Tuning a nanobody against a bacterial MoaD/ThiS family protein

The target is a bacterial MoaD/ThiS family protein: MQVHYYGGTAEAAGTSEETVETPTGLSVNQLLDHLRNLHPGLGRLLGVCTLFVDGSAVRGEQIVPARAQVEVLPPFAGG

The starting nanobody, numbered sequentially rather than by an antibody scheme, is: QVQLQESGGGLVQAGGSLRLSCAASGSISSLVELGWYRQAPGKEREFVAGISVLGDTFYADSVKGRFTISRDNDTVYLQMNSLKPEDTAVYYCAARVLDLGGGRRLIAYWGQGTQVTVSS

Backbone model:
Amino acid sequence: MQVHYYGGTAEAAGTSEETVETPTGLSVNQLLDHLRNLHPGLGRLLGVCTLFVDGSAVRGEQIVPARAQVEVLPPFAGG
Amino acid sequence: QVQLQESGGGLVQAGGSLRLSCAASGSISSLVELGWYRQAPGKEREFVAGISVLGDTFYADSVKGRFTISRDNDTVYLQMNSLKPEDTAVYYCAARVLDLGGGRRLIAYWGQGTQVTVSS
């Protein structure tokens, strides 16, 4: 999947986008855990972000397809 | 192509309450968040409160416990209780919209602002 970072999340990740290779889809919770491991600087910030897949907000146990375009959006307060 | 109309500002005594409203209209492709900023004379615009498309709320520390943000469809509200003179500012409604069509942009739209004046 392709992950796109916006505002302060791009700064914390050190990039505006990256490829996350996965053999199958991930839940939003699993994806967030993976991104925290890749980028420790994102840690707490990811907890207040809204994730979008194909223009729709997603959360929790919703499945993100392995080839999805994911947008990581910080709140106004964060960024 | 989003328009924001604020209402509800005015003059109020310290300890009083006001309720701000903001109606969003136009073409909203992917709404991310609605919120309120404020700007006092000689100061930078500062965040007040926000509500995400999923309903999560965020507040500046200076207003926690006194202000409540809420949303009903395309209208966002700010209930302001226990108002203080330092809350005096122009209050701006803001919307953040994700535009994936023209280069993957997060776009902010702003209202015209509504004056809130709190007298002591």

Every structure and outcome here comes from computer predictions of the interface, not from measurement.

Round 1. Ser52, in the nanobody's CDR2 loop, only grazes the target's Thr50. What does the substitution S52H do?

Result: Predicted affinity is lower, so the starting design remains the template, the running best on which each substitution is made. His52 rests against Thr50 and hydrogen-bonds to it, but the binder's Glu33 and Phe58 lose contact with the target's Pro75. The larger ring may gain its local contact at the expense of its neighbors.

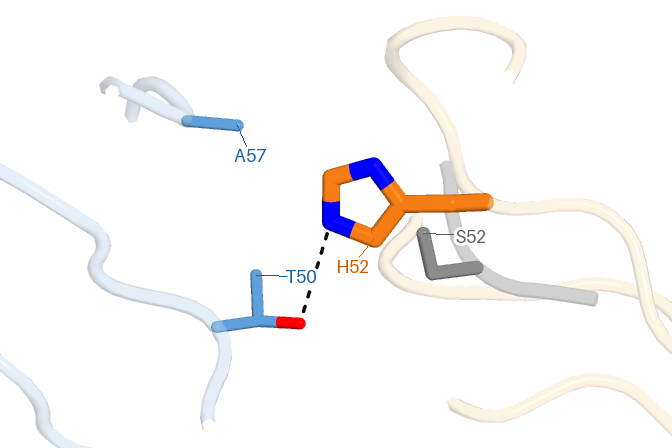
S52H near target Thr50 and Ala57, with the old side chain in gray, the new one in orange and target residues in blue. Here and below, any dashes link polar atoms that lie close in one sampled model; only those that persist from model to model count as bonds in the text.

Round 2. Phe58 of CDR2 lies against the target's Val48 and Pro75. What happens when F58Y adds a hydroxyl to the ring?

Result: The prediction is about the same, and Phe58 stays. Tyrosine keeps those contacts and adds a hydrogen bond to the Val48 backbone. That bond may simply replace one with water, for little net gain.

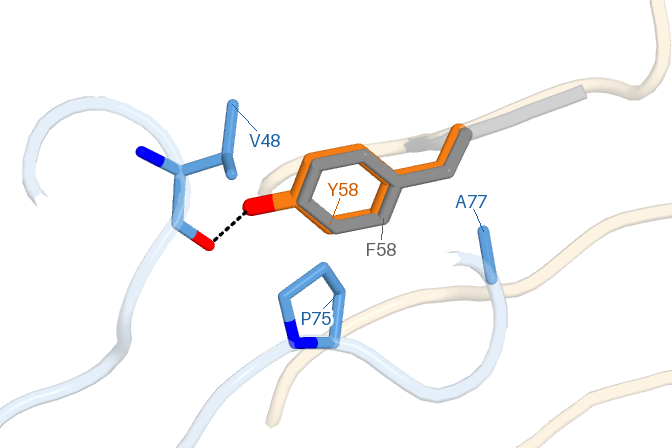
F58Y beside target Val48, Pro75 and Ala77.

Round 3. Arg96 in CDR3 hydrogen-bonds to the target backbone at Pro74 and Pro75 and leans on the adjacent Phe76. How does the shorter, uncharged R96Q compare?

Result: It scores level with the template and is not kept. Gln96 still touches Phe76 but drops the hydrogen bonds. The binder's Ser30 also loses its bond to target Gly55, and its Arg104 fits less closely against target Glu71. Arginine's backbone bonds seem to add little on balance.

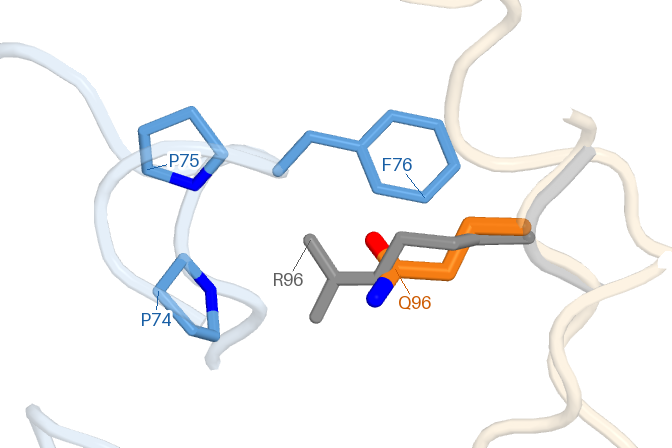
R96Q with target Pro74, Pro75 and Phe76.

Round 4. Asp56 in CDR2 forms a salt bridge with the target's Arg59. What if D56Q removes the negative charge?

Result: Predicted affinity hardly moves, and Asp56 remains. Gln56 loses the bridge and only brushes the target's Gly47 and Val48. Charged groups give up favorable interactions with water when they pair, which may be why this bridge appears dispensable.

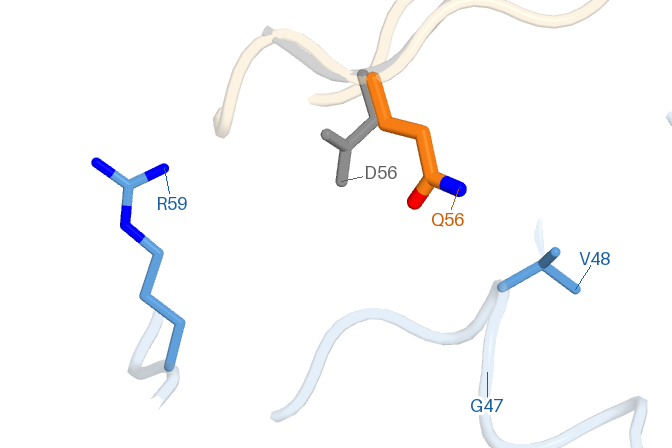
D56Q among target Gly47, Val48 and Arg59.

Round 5. Ser30 in CDR1 touches the target's Phe52 and hydrogen-bonds to the backbone of its Gly55. How does S30H fare?

Result: It is predicted to bind better, and S30H joins the template. His30 keeps the hydrogen bond and now lies against Gly55, though it misses Phe52 in this model. A larger side chain probably covers this target loop more fully, since glycine leaves its backbone open to close approach.

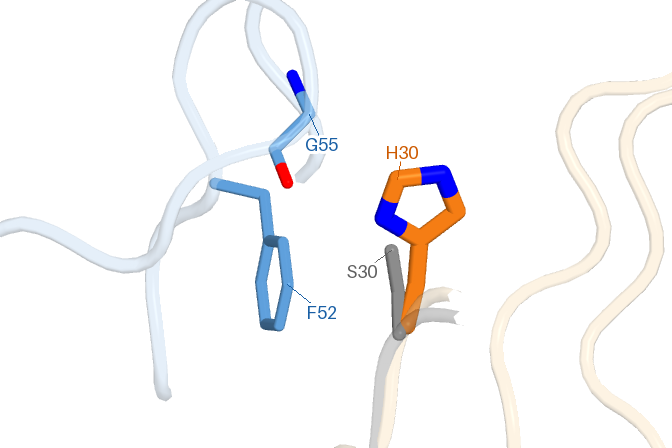
S30H next to target Phe52 and Gly55.

Round 6. Ala108 in CDR3 makes no consistent contact with the target. What comes of enlarging it with A108I?

Result: The design comes out ahead in the prediction, and A108I is carried forward. Ile108 reaches the target's Phe76, joining the binder's Glu33, Tyr37, Phe47, Ala94 and Arg96 around that residue. The likely benefit is fuller burial of an aromatic ring that alanine is too short to reach.

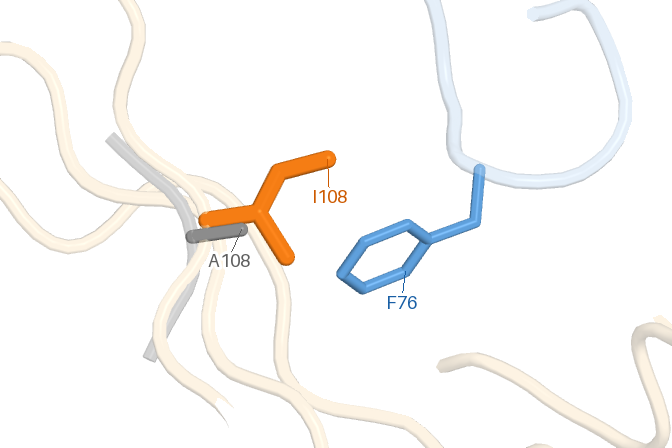
A108I and target Phe76.

Round 7. The binder's Arg96 still contacts target Phe76 and bonds to the backbone of Pro74 and Pro75. What does R96K, which keeps the positive charge, do?

Result: Predicted affinity is much higher, and the template becomes S30H+A108I+R96K. Lys96 keeps the Phe76 contact and the bond to Pro74, but not the one to Pro75. Elsewhere in CDR3, Arg104 picks up contact with target Tyr6, while Leu100 leaves target Glu71. These contacts do not explain so large a gain, though a slim, unbranched side chain may fit more easily beside Phe76.

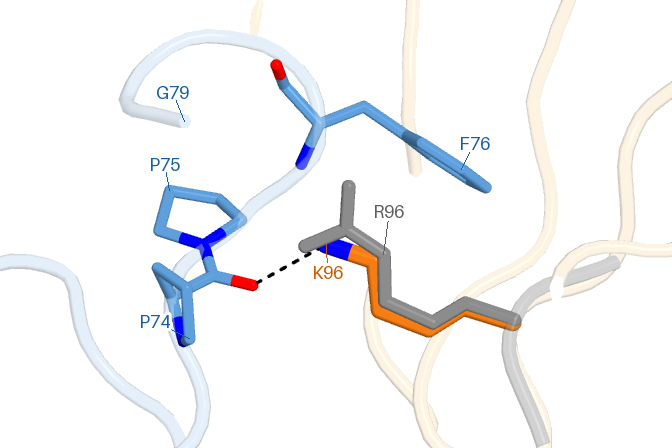
R96K with target Pro74, Pro75, Phe76 and Gly79.

Round 8. Leu106 in CDR3 sits on Tyr6 and Leu73 in the target's strands. Does moving the side chain's branch point with L106I matter?

Result: The prediction shows no clear difference, so Leu106 stays. Ile106 meets the same partners, although the binder's Val53 and Arg104 ease away from target Phe52 and Glu71, respectively. Either hydrophobic shape seems adequate for this patch.

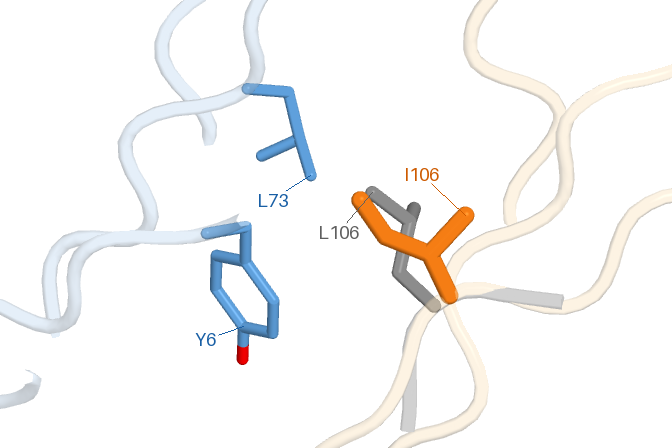
L106I beside target Tyr6 and Leu73.

Round 9. Leu34 in CDR1 has only glancing contact with the target's Phe76. What does an aromatic ring, from L34Y, bring?

Result: The two designs score about evenly, and the template is unchanged. Tyr34 is just as marginal to Phe76, suggesting that this position does not direct its side chain into the interface.

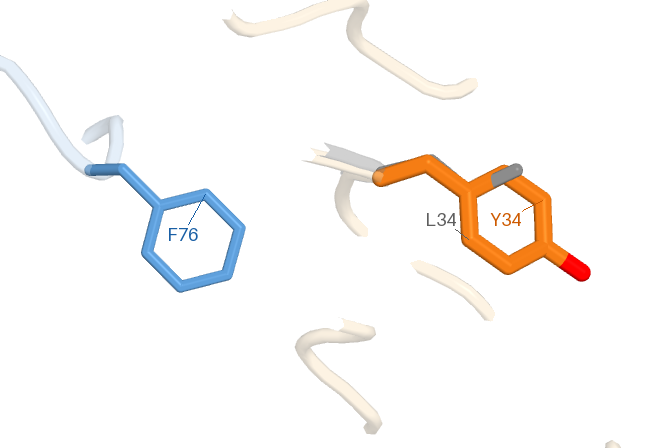
L34Y and target Phe76.

Round 10. In the current template, His30 of CDR1 touches both Phe52 and Gly55 of the target and bonds to the Gly55 backbone. How does the nonpolar H30I compare?

Result: It is predicted to bind about as well, and His30 is retained. Ile30 covers the same residues without the hydrogen bond. Other contacts shuffle: the binder's Leu54 gains target Thr50, for example, while its Leu98 loses target Phe52 and Leu73. Together with round 5, this suggests that bulk against Gly55 matters more than the bond.

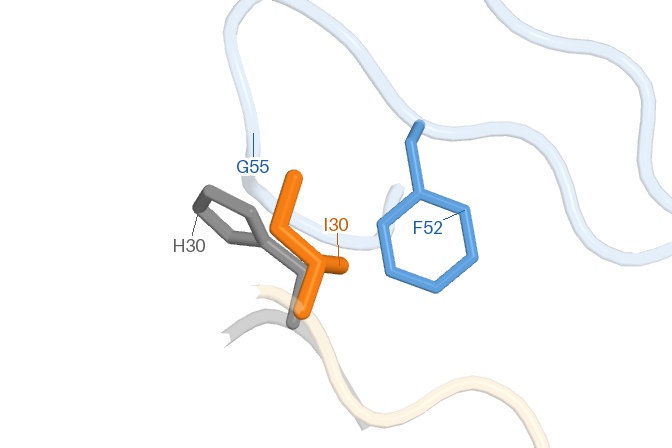
H30I next to target Phe52 and Gly55.

Round 11. Val32 in CDR1 nestles against the target's Phe52 and Leu73. What happens when V32G removes its side chain?

Result: The design scores far below the template and is set aside. Gly32 makes only faint contact with target Thr50, Phe52 and Leu73. The binder's Val53 and Leu98 also lose Phe52, and its His30 loses the bond to target Gly55. Valine probably anchors a hydrophobic cluster, whereas glycine leaves a gap and may loosen the loop.

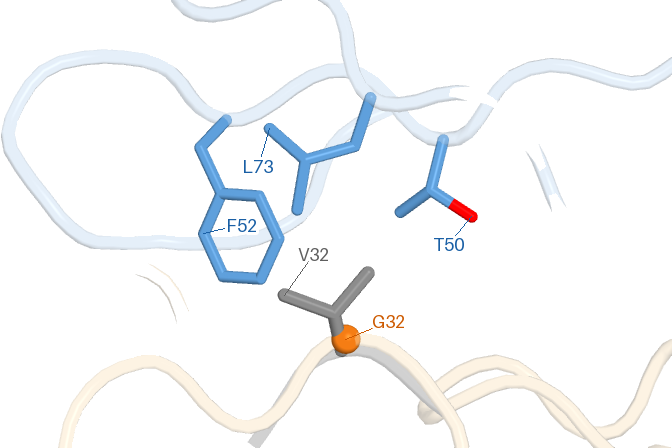
V32G with target Thr50, Phe52 and Leu73.

Round 12. Leu98 in CDR3 spans the target's Tyr6, Phe52, Glu71 and Leu73. How does the smaller, more polar L98T do?

Result: It is predicted to bind worse, so Leu98 stays. Thr98 holds on to Leu73 alone, the binder's Val32 loses target Phe52, and its His30 no longer bonds to target Gly55. Threonine likely lacks the reach and nonpolar surface to cover these strands.

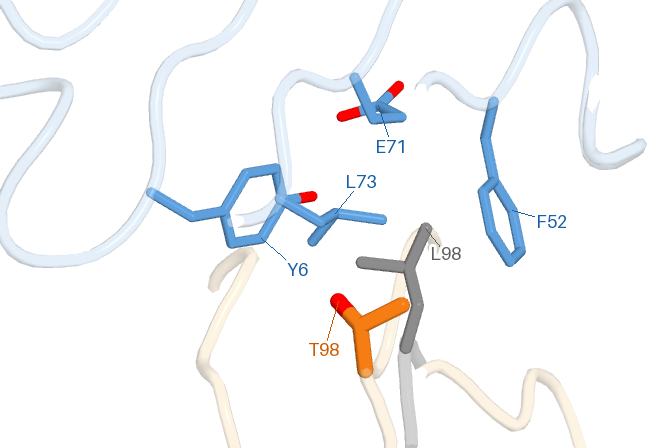
L98T among target Tyr6, Phe52, Glu71 and Leu73.

Round 13. Gly35 in CDR1 lies just within reach of the target's Phe76. What follows when G35W puts a large aromatic side chain there?

Result: Predicted affinity is much lower, and the template keeps Gly35. Trp35 does press against Phe76, but the binder's Glu33 loses its hydrogen bond to that residue's backbone and its contact with target Pro75. New contacts from the binder's Leu100 and Leu106 do not compensate. Tryptophan probably crowds the space that glycine leaves for Phe76.

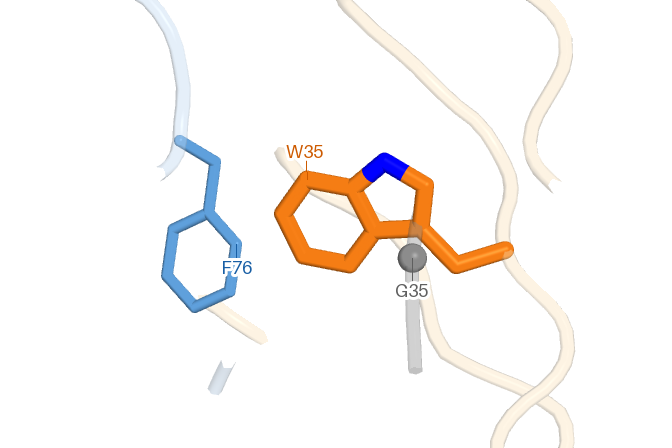
G35W and target Phe76.

Round 14. The ring of Phe58 in CDR2 covers the target's Val48 and Pro75. What is the effect of F58V, still hydrophobic but shorter?

Result: It comes out behind in the prediction and is dropped. Val58 loses both partners and merely skims target Ala77. Since tyrosine matches phenylalanine in round 2, the reach of an aromatic ring appears to be what counts.

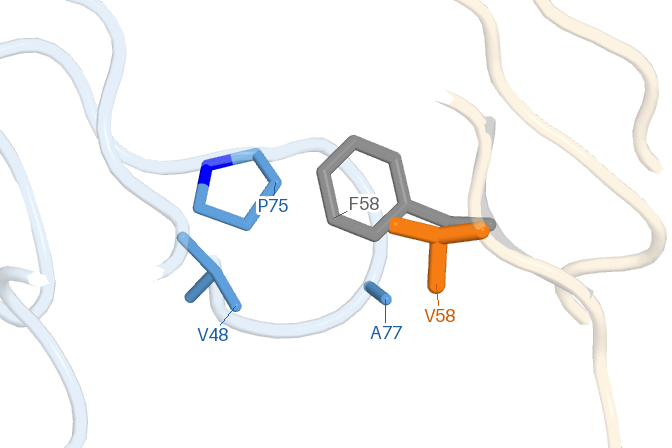
F58V beside target Val48, Pro75 and Ala77.

Round 15. Lys96 in CDR3 lies along the target's Phe76 and bonds to its Pro74 backbone. What about K96M, similar in shape but uncharged?

Result: Predicted affinity is essentially unchanged, and Lys96 stays. Met96 keeps the Phe76 contact without the bond, while the binder's Leu100 replaces Arg104 in resting against target Glu71. Neither charge nor hydrogen bonding seems essential at position 96. Methionine matches lysine, whereas glutamine only matches arginine in an earlier template, which fits a preference for an unbranched chain.

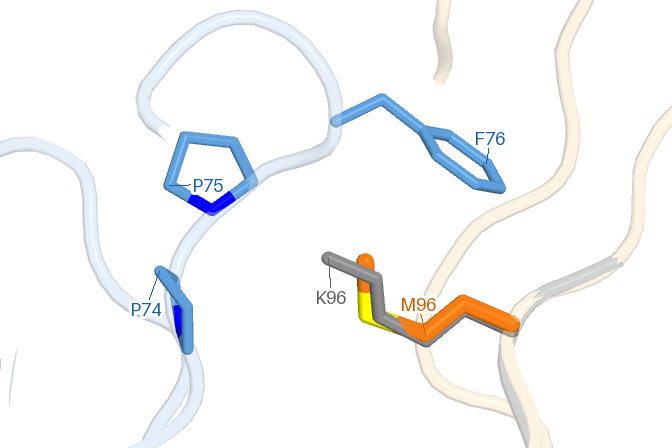
K96M with target Pro74, Pro75 and Phe76.

Round 16. Leu54 in CDR2 contacts the target's Ala57 and Arg59, and its backbone hydrogen-bonds to Arg59. Does the polar L54Q change the outcome?

Result: It roughly ties with the template, which keeps Leu54. Gln54 makes the same contacts and the same bond. A backbone bond needs no particular side chain, and glutamine is apparently long enough to stand in for leucine.

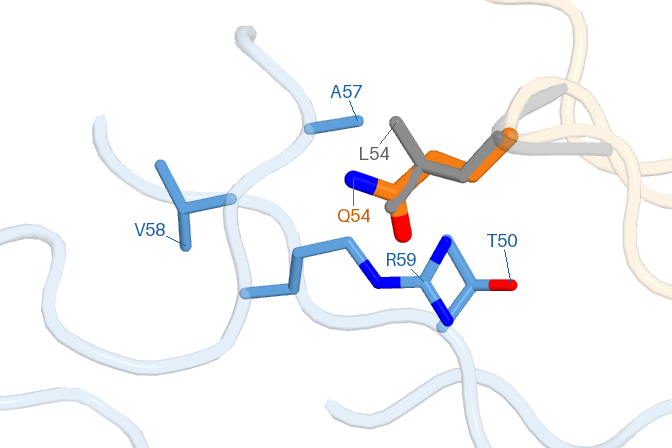
L54Q near target Thr50, Ala57, Val58 and Arg59.

Round 17. Ile108 in CDR3 flanks the target's Phe76. How does I108H compare?

Result: Neither design pulls ahead in the prediction, so Ile108 remains. His108 also reaches Phe76. The binder's Leu100 regains target Glu71, while its Arg104 loses a hydrogen bond to target Gln69. Being large enough to meet the ring seems more important here than being strictly nonpolar.

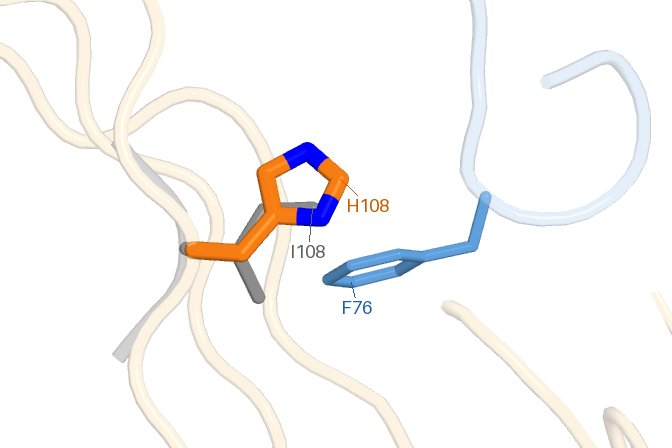
I108H and target Phe76.

The best design overall is S30H+A108I+R96K. It is predicted to bind far better than the starting nanobody, and its interface is modelled with confidence. Its sequence is: QVQLQESGGGLVQAGGSLRLSCAASGSISHLVELGWYRQAPGKEREFVAGISVLGDTFYADSVKGRFTISRDNDTVYLQMNSLKPEDTAVYYCAAKVLDLGGGRRLIIYWGQGTQVTVSS

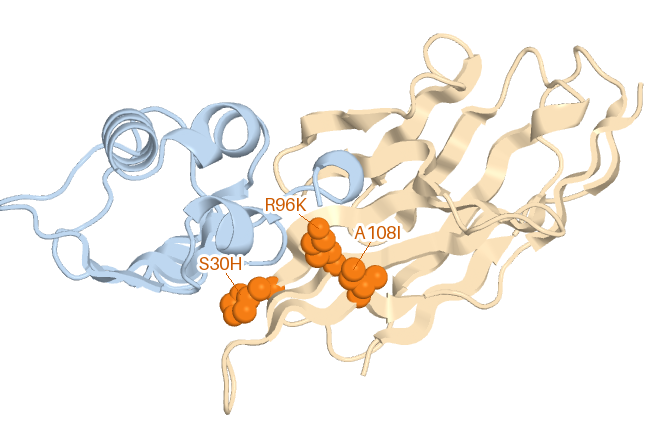
The final complex, with the target in pale blue, the binder in pale orange and the side chains of S30H+A108I+R96K as orange spheres.

Against this target, the predictions favor a binder that encloses Phe76 without crowding it. The nanobody lines that pocket with Glu33, Tyr37, Phe47 and Ala94, and does best with a slender lysine or methionine at 96 and a residue big enough to reach the ring, such as isoleucine or histidine, at 108.

They also favor hydrophobic cover for the target's Tyr6, Phe52 and Leu73, supplied by the binder's Val32, Leu98 and a leucine or isoleucine at 106. An aromatic ring at binder position 58 suits target Val48 and Pro75, and histidine or isoleucine at 30 suits target Gly55. Binder positions 34, 54 and 56 tolerate the substitutions tried, and individual side-chain hydrogen bonds or the Asp56 salt bridge appear to count for less than shape.

The changes to avoid, by these predictions, are shrinking the binder's side chains at 32, 58 or 98, and putting bulky rings at 35 or 52, where a new contact comes with the loss of existing ones around the target's Pro75.